Variants of a minibinder against a CDGSH zinc finger protein

The target was an iron-binding zinc finger CDGSH type domain-containing protein.

Target sequence: MKIEAKDGQKKEASIHSSRRGGTKETLLPYLPWLGTAAALGFAIFAYRSYSKSKGRVNLQVDMSNPKIVNSVDIEDIGNKAVFCRCWKSKKFPYCDGSHNKHNEECGDNVGPLIIKRKDA

Starting binder: GPDYDEYVIILRLKDGKLIVIDIIASPEYLSRSEITVYLLDKNGNVLLEREVDDEGEVDGDEVIKAAN

This is the structural model for those sequences.
Amino acid sequence: MKIEAKDGQKKEASIHSSRRGGTKETLLPYLPWLGTAAALGFAIFAYRSYSKSKGRVNLQVDMSNPKIVNSVDIEDIGNKAVFCRCWKSKKFPYCDGSHNKHNEECGDNVGPLIIKRKDA
Amino acid sequence: GPDYDEYVIILRLKDGKLIVIDIIASPEYLSRSEITVYLLDKNGNVLLEREVDDEGEVDGDEVIKAAN
Repeated sequence: MKIEAKDGQKKEASIHSSRRGGTKETLLPYLPWLGTAAALGFAIFAYRSYSKSKGRVNLQVDMSNPKIVNSVDIEDIGNKAVFCRCWKSKKFPYCDGSHNKHNEECGDNVGPLIIKRKDA
Repeated sequence: GPDYDEYVIILRLKDGKLIVIDIIASPEYLSRSEITVYLLDKNGNVLLEREVDDEGEVDGDEVIKAAN
């Protein structure tokens, strides 16, 4: 195993794990793997950073959940309930007027969902 | 998961019926979201189903009317 490494290395790939051990050339094969791991880590962080892709309109309400469900007793809404449809209300699920700013900024025309009690 | 957001509002009526409003966000314009309204009895049977297409707007008075 102590055969002169240059020539022997390409021929002695088998056992030249010899104790010159700490040779830095054995670390070079691992550099691509380190780069791959860093690239995967960056991709994961970049995915989290851009998970607000242009297709996603809900940017603030329980974003890990693809379906948001709110349940309200009809007796609790009084005569009228005004629900958010723009996803940007600070009082979600209720409207706070944020749809007006959304419409101006995005060229949209969304309004709230209004539920009225007919005979209340 | 999917590249869309879904929003469900459940109104619980005092007789045990439910009004379920299912809104699937349109990523281009929120005003064009698909909206389906269901009325369920206390046993979970669908009494009414109304779908609003991409040309329609949600009429809150119709939702209240369907609830009664």

All structures and effects were computed rather than measured, with each outcome resting on how a predicted interface was rated.

The first step made the swap S26Q in the starting binder, the initial reference, where loop residue Ser26 only grazed target Val57. Against the reference, the variant was predicted to be equivalent. Gln26 found no lasting partner, so its extra length apparently added nothing.

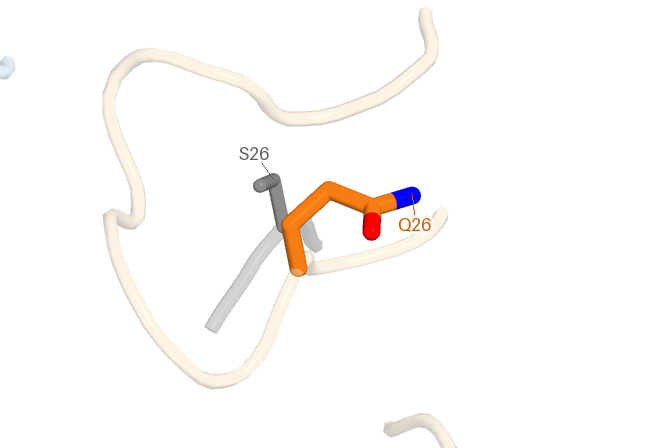
S26Q, with the old binder overlaid on the new pose and no target residue near enough to draw; close-ups show old side chains in gray, new ones in orange and target residues in blue. The close-ups each come from a single predicted structure, whose polar contacts are dashed; the discussion ignores those that don't recur across predictions.

N68E changed the binder's terminal asparagine, which had no stable hold on the target. No effect on affinity was expected. Glu68 also stayed free, and new backbone hydrogen bonds elsewhere, including those from binder Gly56 and Val58 to target Ile114, brought no evident advantage.

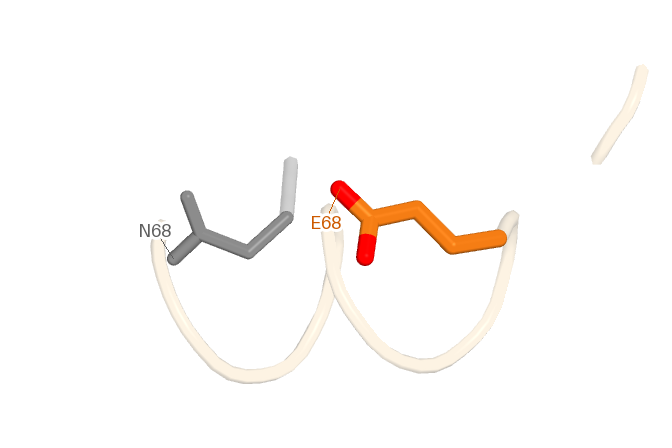
N68E, with the old binder overlaid and no target residue in range.

K14I and I64E replaced binder Lys14, near the like charge of target Arg117, and Ile64, a helix residue outside the interface. The pair was flagged as possibly neutral for predicted affinity. Ile14 met target Ile74 and Glu75, but the repulsion it relieved may have been minor.

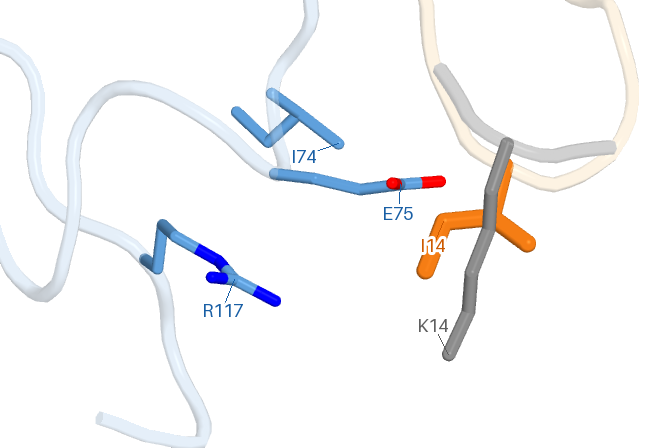
K14I beside target Ile74, Glu75 and Arg117.

L13D and Y29H altered Leu13, which touched target Ile74 from the binder's first strand, and loop residue Tyr29, which lay against target Asp108. On balance, modelled binding was unaffected. Asp13 merely brushed Ile74, His29 disengaged and the pose shifted, suggesting that neither original contact was essential.

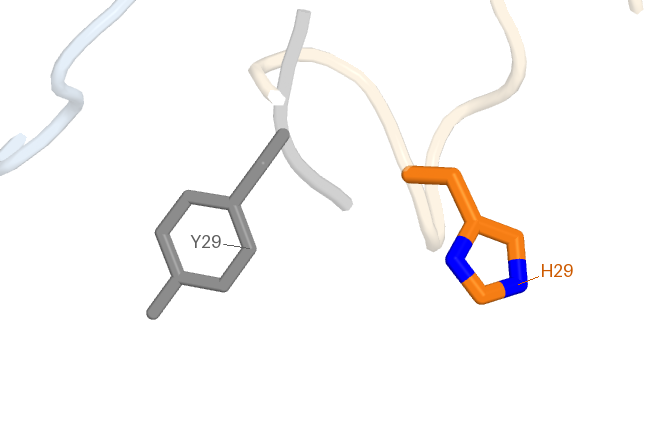
Y29H, with the old binder overlaid and no target residue in range.

R12K changed a first-strand arginine that touched target Asp73, hydrogen-bonded to Ser71 and paired its backbone with Val72 and Ile74. With the swap applied, binding was predicted to be maintained. Lys12 kept the backbone pairing and traded the Ser71 bond for a salt bridge to Asp73, perhaps an even exchange.

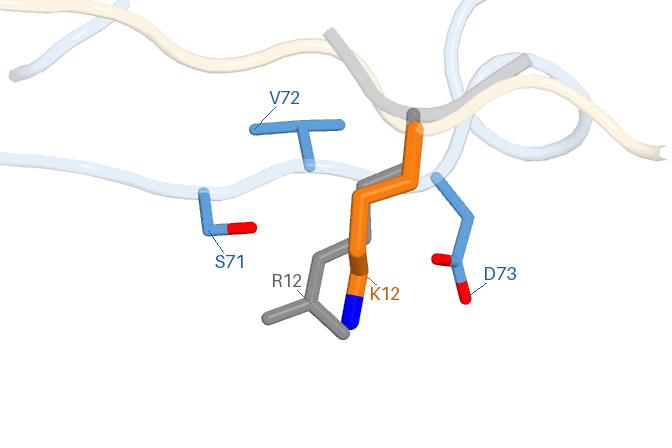
R12K beside target Ser71, Val72 and Asp73.

D5E and V8I lay on the same strand. Binder Asp5 formed a salt bridge with target Arg56, bonded to the backbone of Val57 and Asn58, and touched Trp87; binder Val8 touched target Lys67 and Val69 while pairing with Ile68 and Asn70. Modelling suggested that the binder retained its affinity. In a shifted pose, Glu5 kept only contact with Val57 and Trp87, and Ile8 lost Lys67. New bonds elsewhere, such as binder Ser33 to target Arg85, may have compensated.

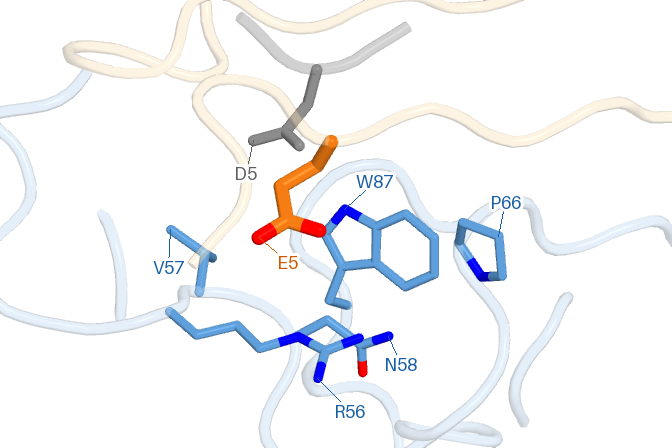
D5E among target Arg56, Val57, Asn58, Pro66 and Trp87.

V8T changed that valine again, together with S31F, at a loop serine that bonded to target Asp108 and touched Asn109 and Val110. The computed result matched the reference. Thr8 kept Val69 and the strand pairing, while Phe31 kept Asn109 and a backbone bond to Asp108. The serine hydroxyl therefore seemed dispensable.

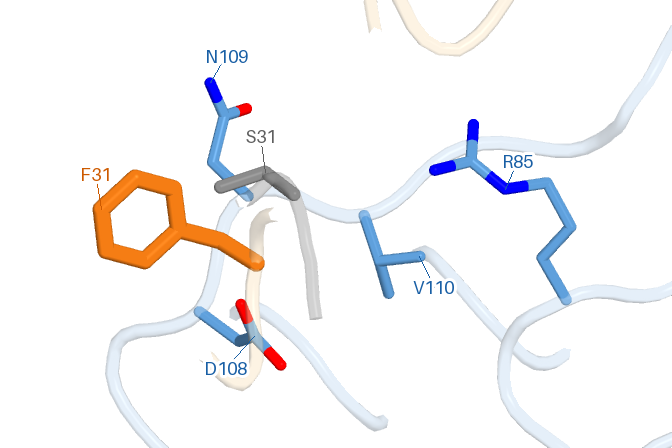
S31F near target Arg85, Asp108, Asn109 and Val110.

V8L was combined with P27L, at a loop proline resting against target Gly55. The expected effect on affinity was negligible. Leu8 preserved the valine's contacts and Leu27 added target Arg56. As the pose moved, binder Tyr7 switched its hydrogen bond from the backbone of target Pro93 to that of Cys84. Position 8 probably tolerated these varied side chains because each preserved the backbone pairing.

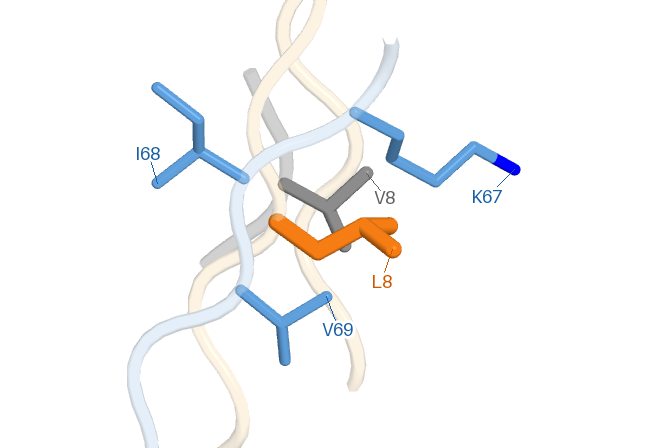
V8L beside target Lys67, Ile68 and Val69.

E6M replaced a first-strand glutamate that formed a salt bridge with target Lys67 and backbone bonds with Pro66 and Ile68. The prediction marked it as probably neutral for affinity. Met6 still lay along Lys67 and paired with Ile68, implying that the salt bridge had contributed little.

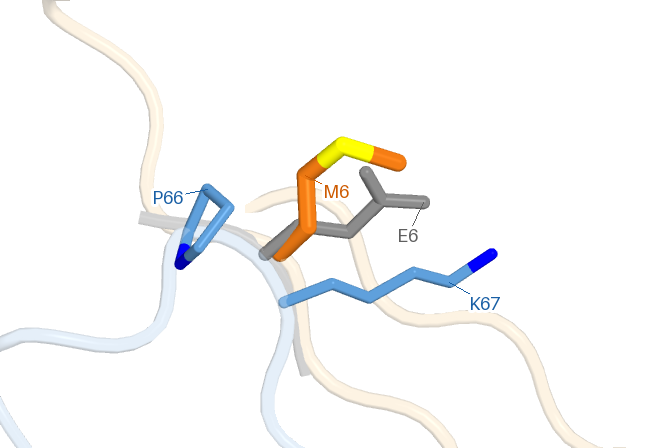
E6M beside target Pro66 and Lys67.

E57T altered a binder loop glutamate with no persistent target partner. Overall, predicted binding was unchanged. Thr57 only skimmed target Ile114, presumably too lightly to matter.

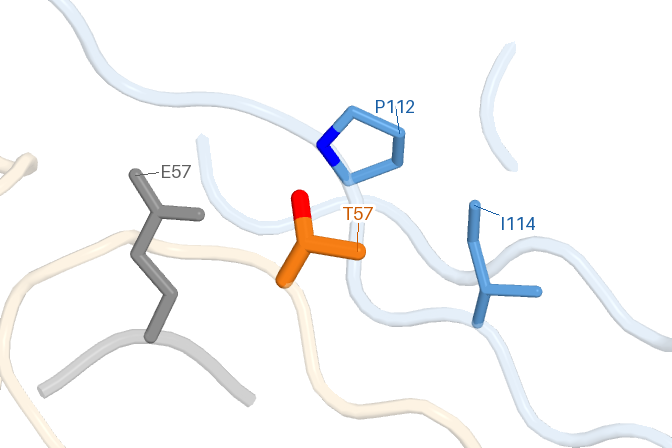
E57T near target Pro112 and Ile114, with the old binder overlaid.

P2M and Y7W replaced binder Pro2, which touched target Pro66, and first-strand Tyr7, which nestled against target Trp87, Phe92 and Pro93. With both applied, binding was expected to hold steady. Met2 lost contact as the pose shifted. Trp7 gave up the Pro93 hydrogen bond but reached target Ile68, Phe83 and Cys84 and bonded to Asn70. Either the swaps offset each other or the broader contact was worth little.

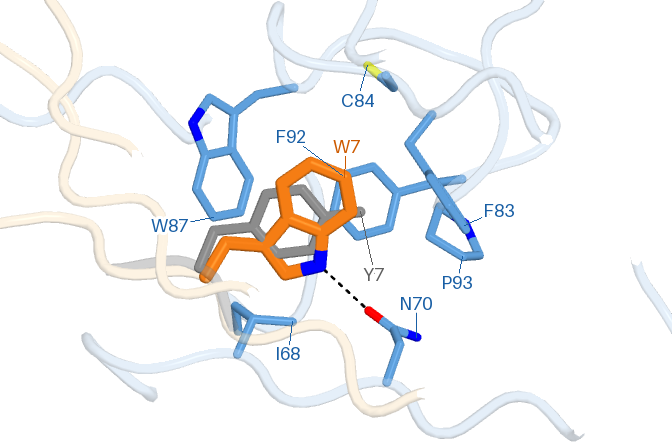
Y7W among target Ile68, Asn70, Phe83, Cys84, Trp87, Phe92 and Pro93.

V8T returned alongside V58W, at a loop valine in faint contact with target Leu113. Modelling indicated that affinity was preserved. Thr8 behaved as before, while Trp58 leaned on target Arg85 and Leu113 and paired its backbone with Ile114. The contacts did not explain the lack of gain.

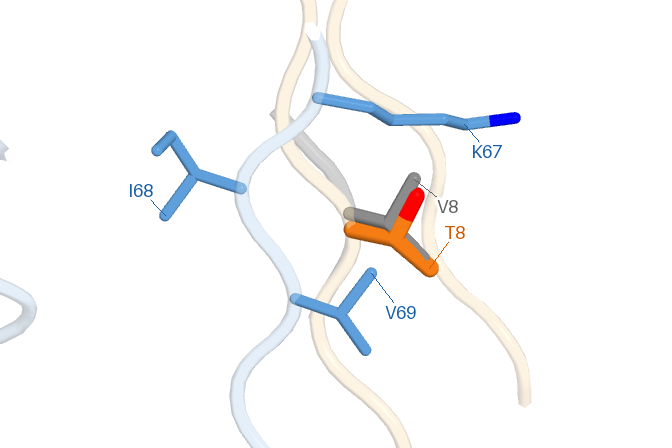
V8T beside target Lys67, Ile68 and Val69.

K14T removed the binder lysine near target Arg117, this time alone. The variant was computed to be on a par with the reference. Thr14 touched target Glu75, and the result again suggested that the neighbouring positive charges had cost little.

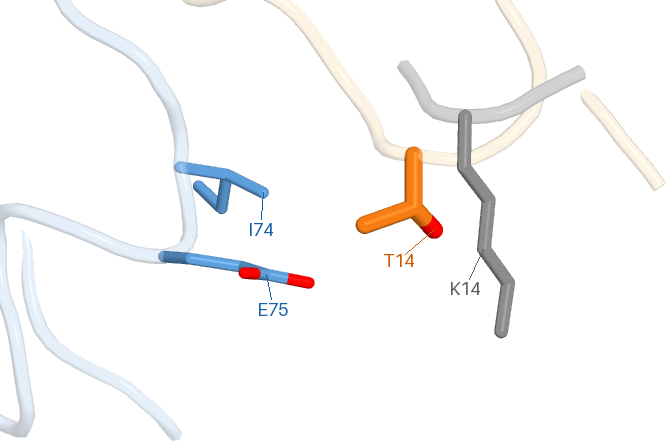
K14T near target Ile74 and Glu75, with the old binder overlaid.

I64D changed the binder's helix isoleucine that lay clear of the target. No change in affinity was predicted. Asp64 likewise found no partner, the likely reason, and the starting binder remained the reference.

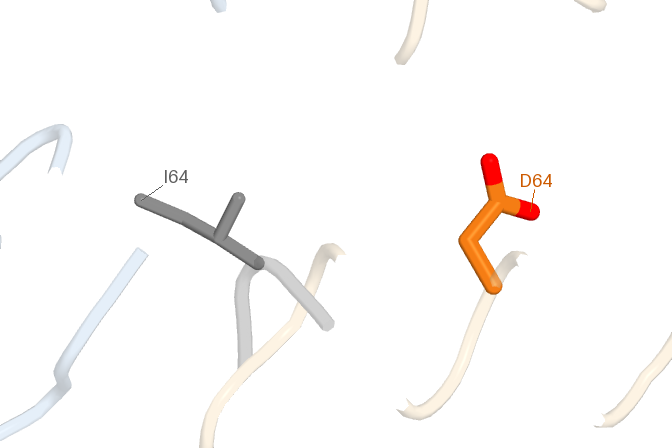
I64D, with the old binder overlaid and no target residue in range.

L30K and G60P came together. Binder loop residue Leu30 touched target Val57, Cys86, Trp87, His102 and Val110 and made a backbone bond to Asp108, whereas Gly60, in the binder's helix, had no regular partner. The prediction flagged an affinity gain, and the variant became the reference. Lys30 lost the leucine's contacts, while Pro60 settled against target Ile74, Ile115 and Arg117. In the shifted pose, binder Ala25 reached target Val57 and Trp87, and binder Arg32 reached Asp108. The proline ring plausibly supplied nonpolar surface that glycine lacked, but neither swap was tested alone, so the credit belonged to the pair.

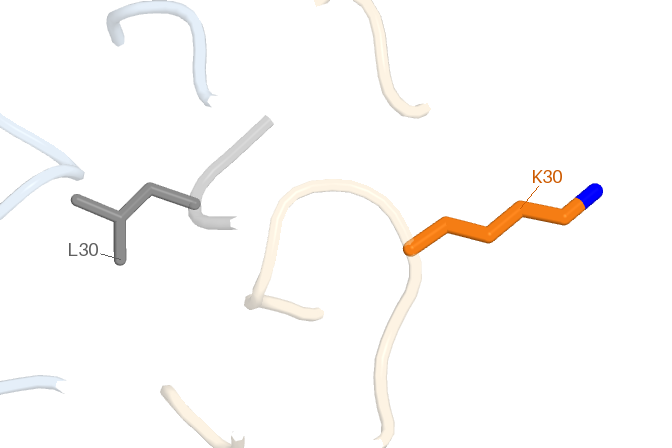
L30K, with the old binder overlaid and no target residue in range.

D3Y replaced an unengaged loop aspartate near the binder's amino terminus. The upshot was improved predicted binding, and the swap joined the reference. Tyr3 paired its backbone with target Gly55 and lay against Arg56, while binder Pro27 gained contact with target Arg56 and Val57. Aromatic rings often sit favorably against arginine, which may have helped anchor this end of the chain.

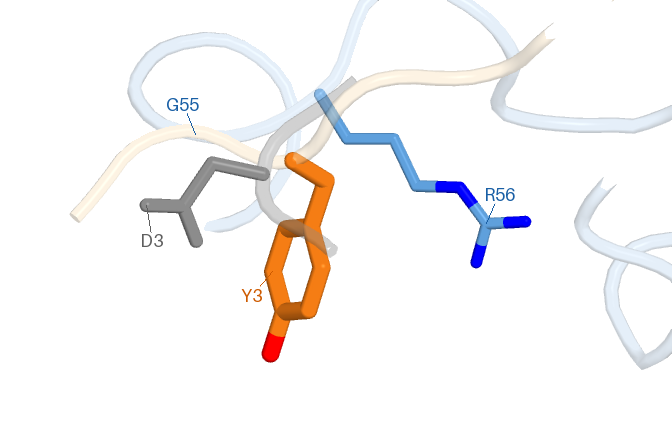
D3Y beside target Gly55 and Arg56.

Y7Q changed the binder tyrosine that touched target Trp87, Phe92 and Pro93 and bonded to the Pro93 backbone. With it applied, binding was predicted to be enhanced, and it was carried into the reference. Gln7 kept Trp87 and Phe92 and bonded to the backbone of target Cys84. Binder Asp5 regained a bond to target Val57, lost with L30K and G60P, and binder Ile23 met target Leu113. A slimmer, flexible side chain may have let the strand seat better. The Cys84 bond alone seemed an incomplete explanation, since tyrosine had made one earlier without benefit.

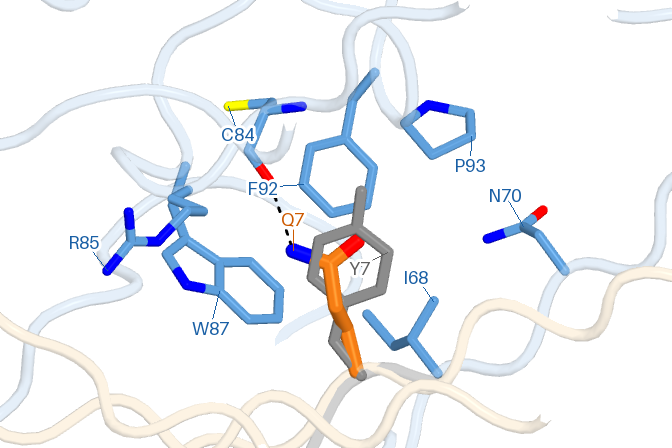
Y7Q among target Ile68, Asn70, Cys84, Arg85, Trp87, Phe92 and Pro93.

I10V and G56W altered binder Ile10, which touched target Val69 and Ser71 from the first strand, and loop residue Gly56, whose backbone paired with target Ile114. Modelling suggested that the binder lost affinity, so the reference stood. Val10 lost Val69, and Trp56 pressed against target Arg85. Hydrogen bonds from binder Arg12 to Ser71 and binder Asp54 to Arg85 disappeared, although others formed. Thinner packing, crowding at Arg85 or both could have been responsible.

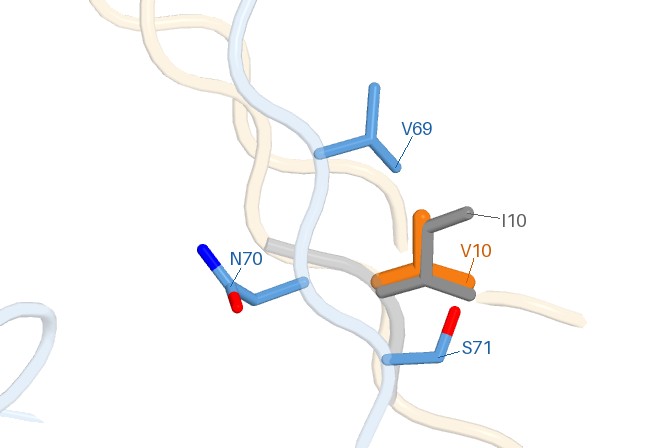
I10V beside target Val69, Asn70 and Ser71.

The best design carried D3Y, Y7Q, L30K and G60P, and was predicted to bind far better than the start.

Final binder: GPYYDEQVIILRLKDGKLIVIDIIASPEYKSRSEITVYLLDKNGNVLLEREVDDEGEVDPDEVIKAAN

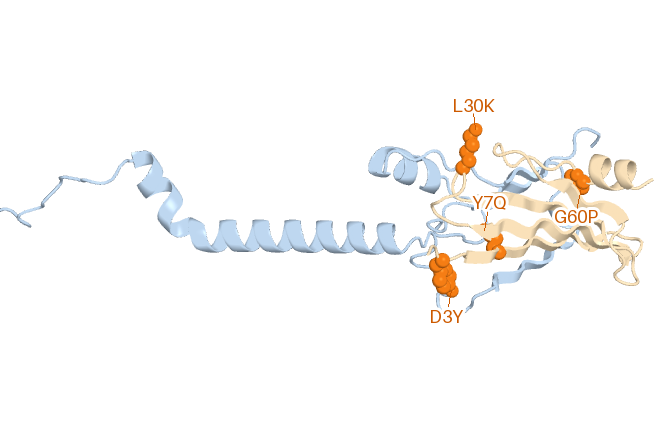
The final complex, with the target pale blue, the binder pale orange and the side chains that differ from the start as orange spheres.

The predictions favored a binder that paired backbones with two target strands: binder positions 6, 8, 10 and 12 along target Ile68 to Ile74, and positions 56 and 58 along target Ile114 to Lys116. Nonpolar binder side chains at 9, 11, 21 and 23 covered target Phe83, Leu113 and Ile115, while binder Asp5, Arg12, Arg32 and Asp61 complemented the charges of target Arg56, Asp73, Asp108 and Arg117, respectively.

On that framework, the models preferred an aromatic tyrosine at binder position 3, a polar glutamine at 7, and proline at 60 together with lysine at 30. Positions 6, 8, 14, 26, 64 and 68 tolerated the swaps tried, and variants with tryptophan at 7 or 58 offered no advantage. The combination to avoid was a shorter side chain at 10 with a bulky one at 56.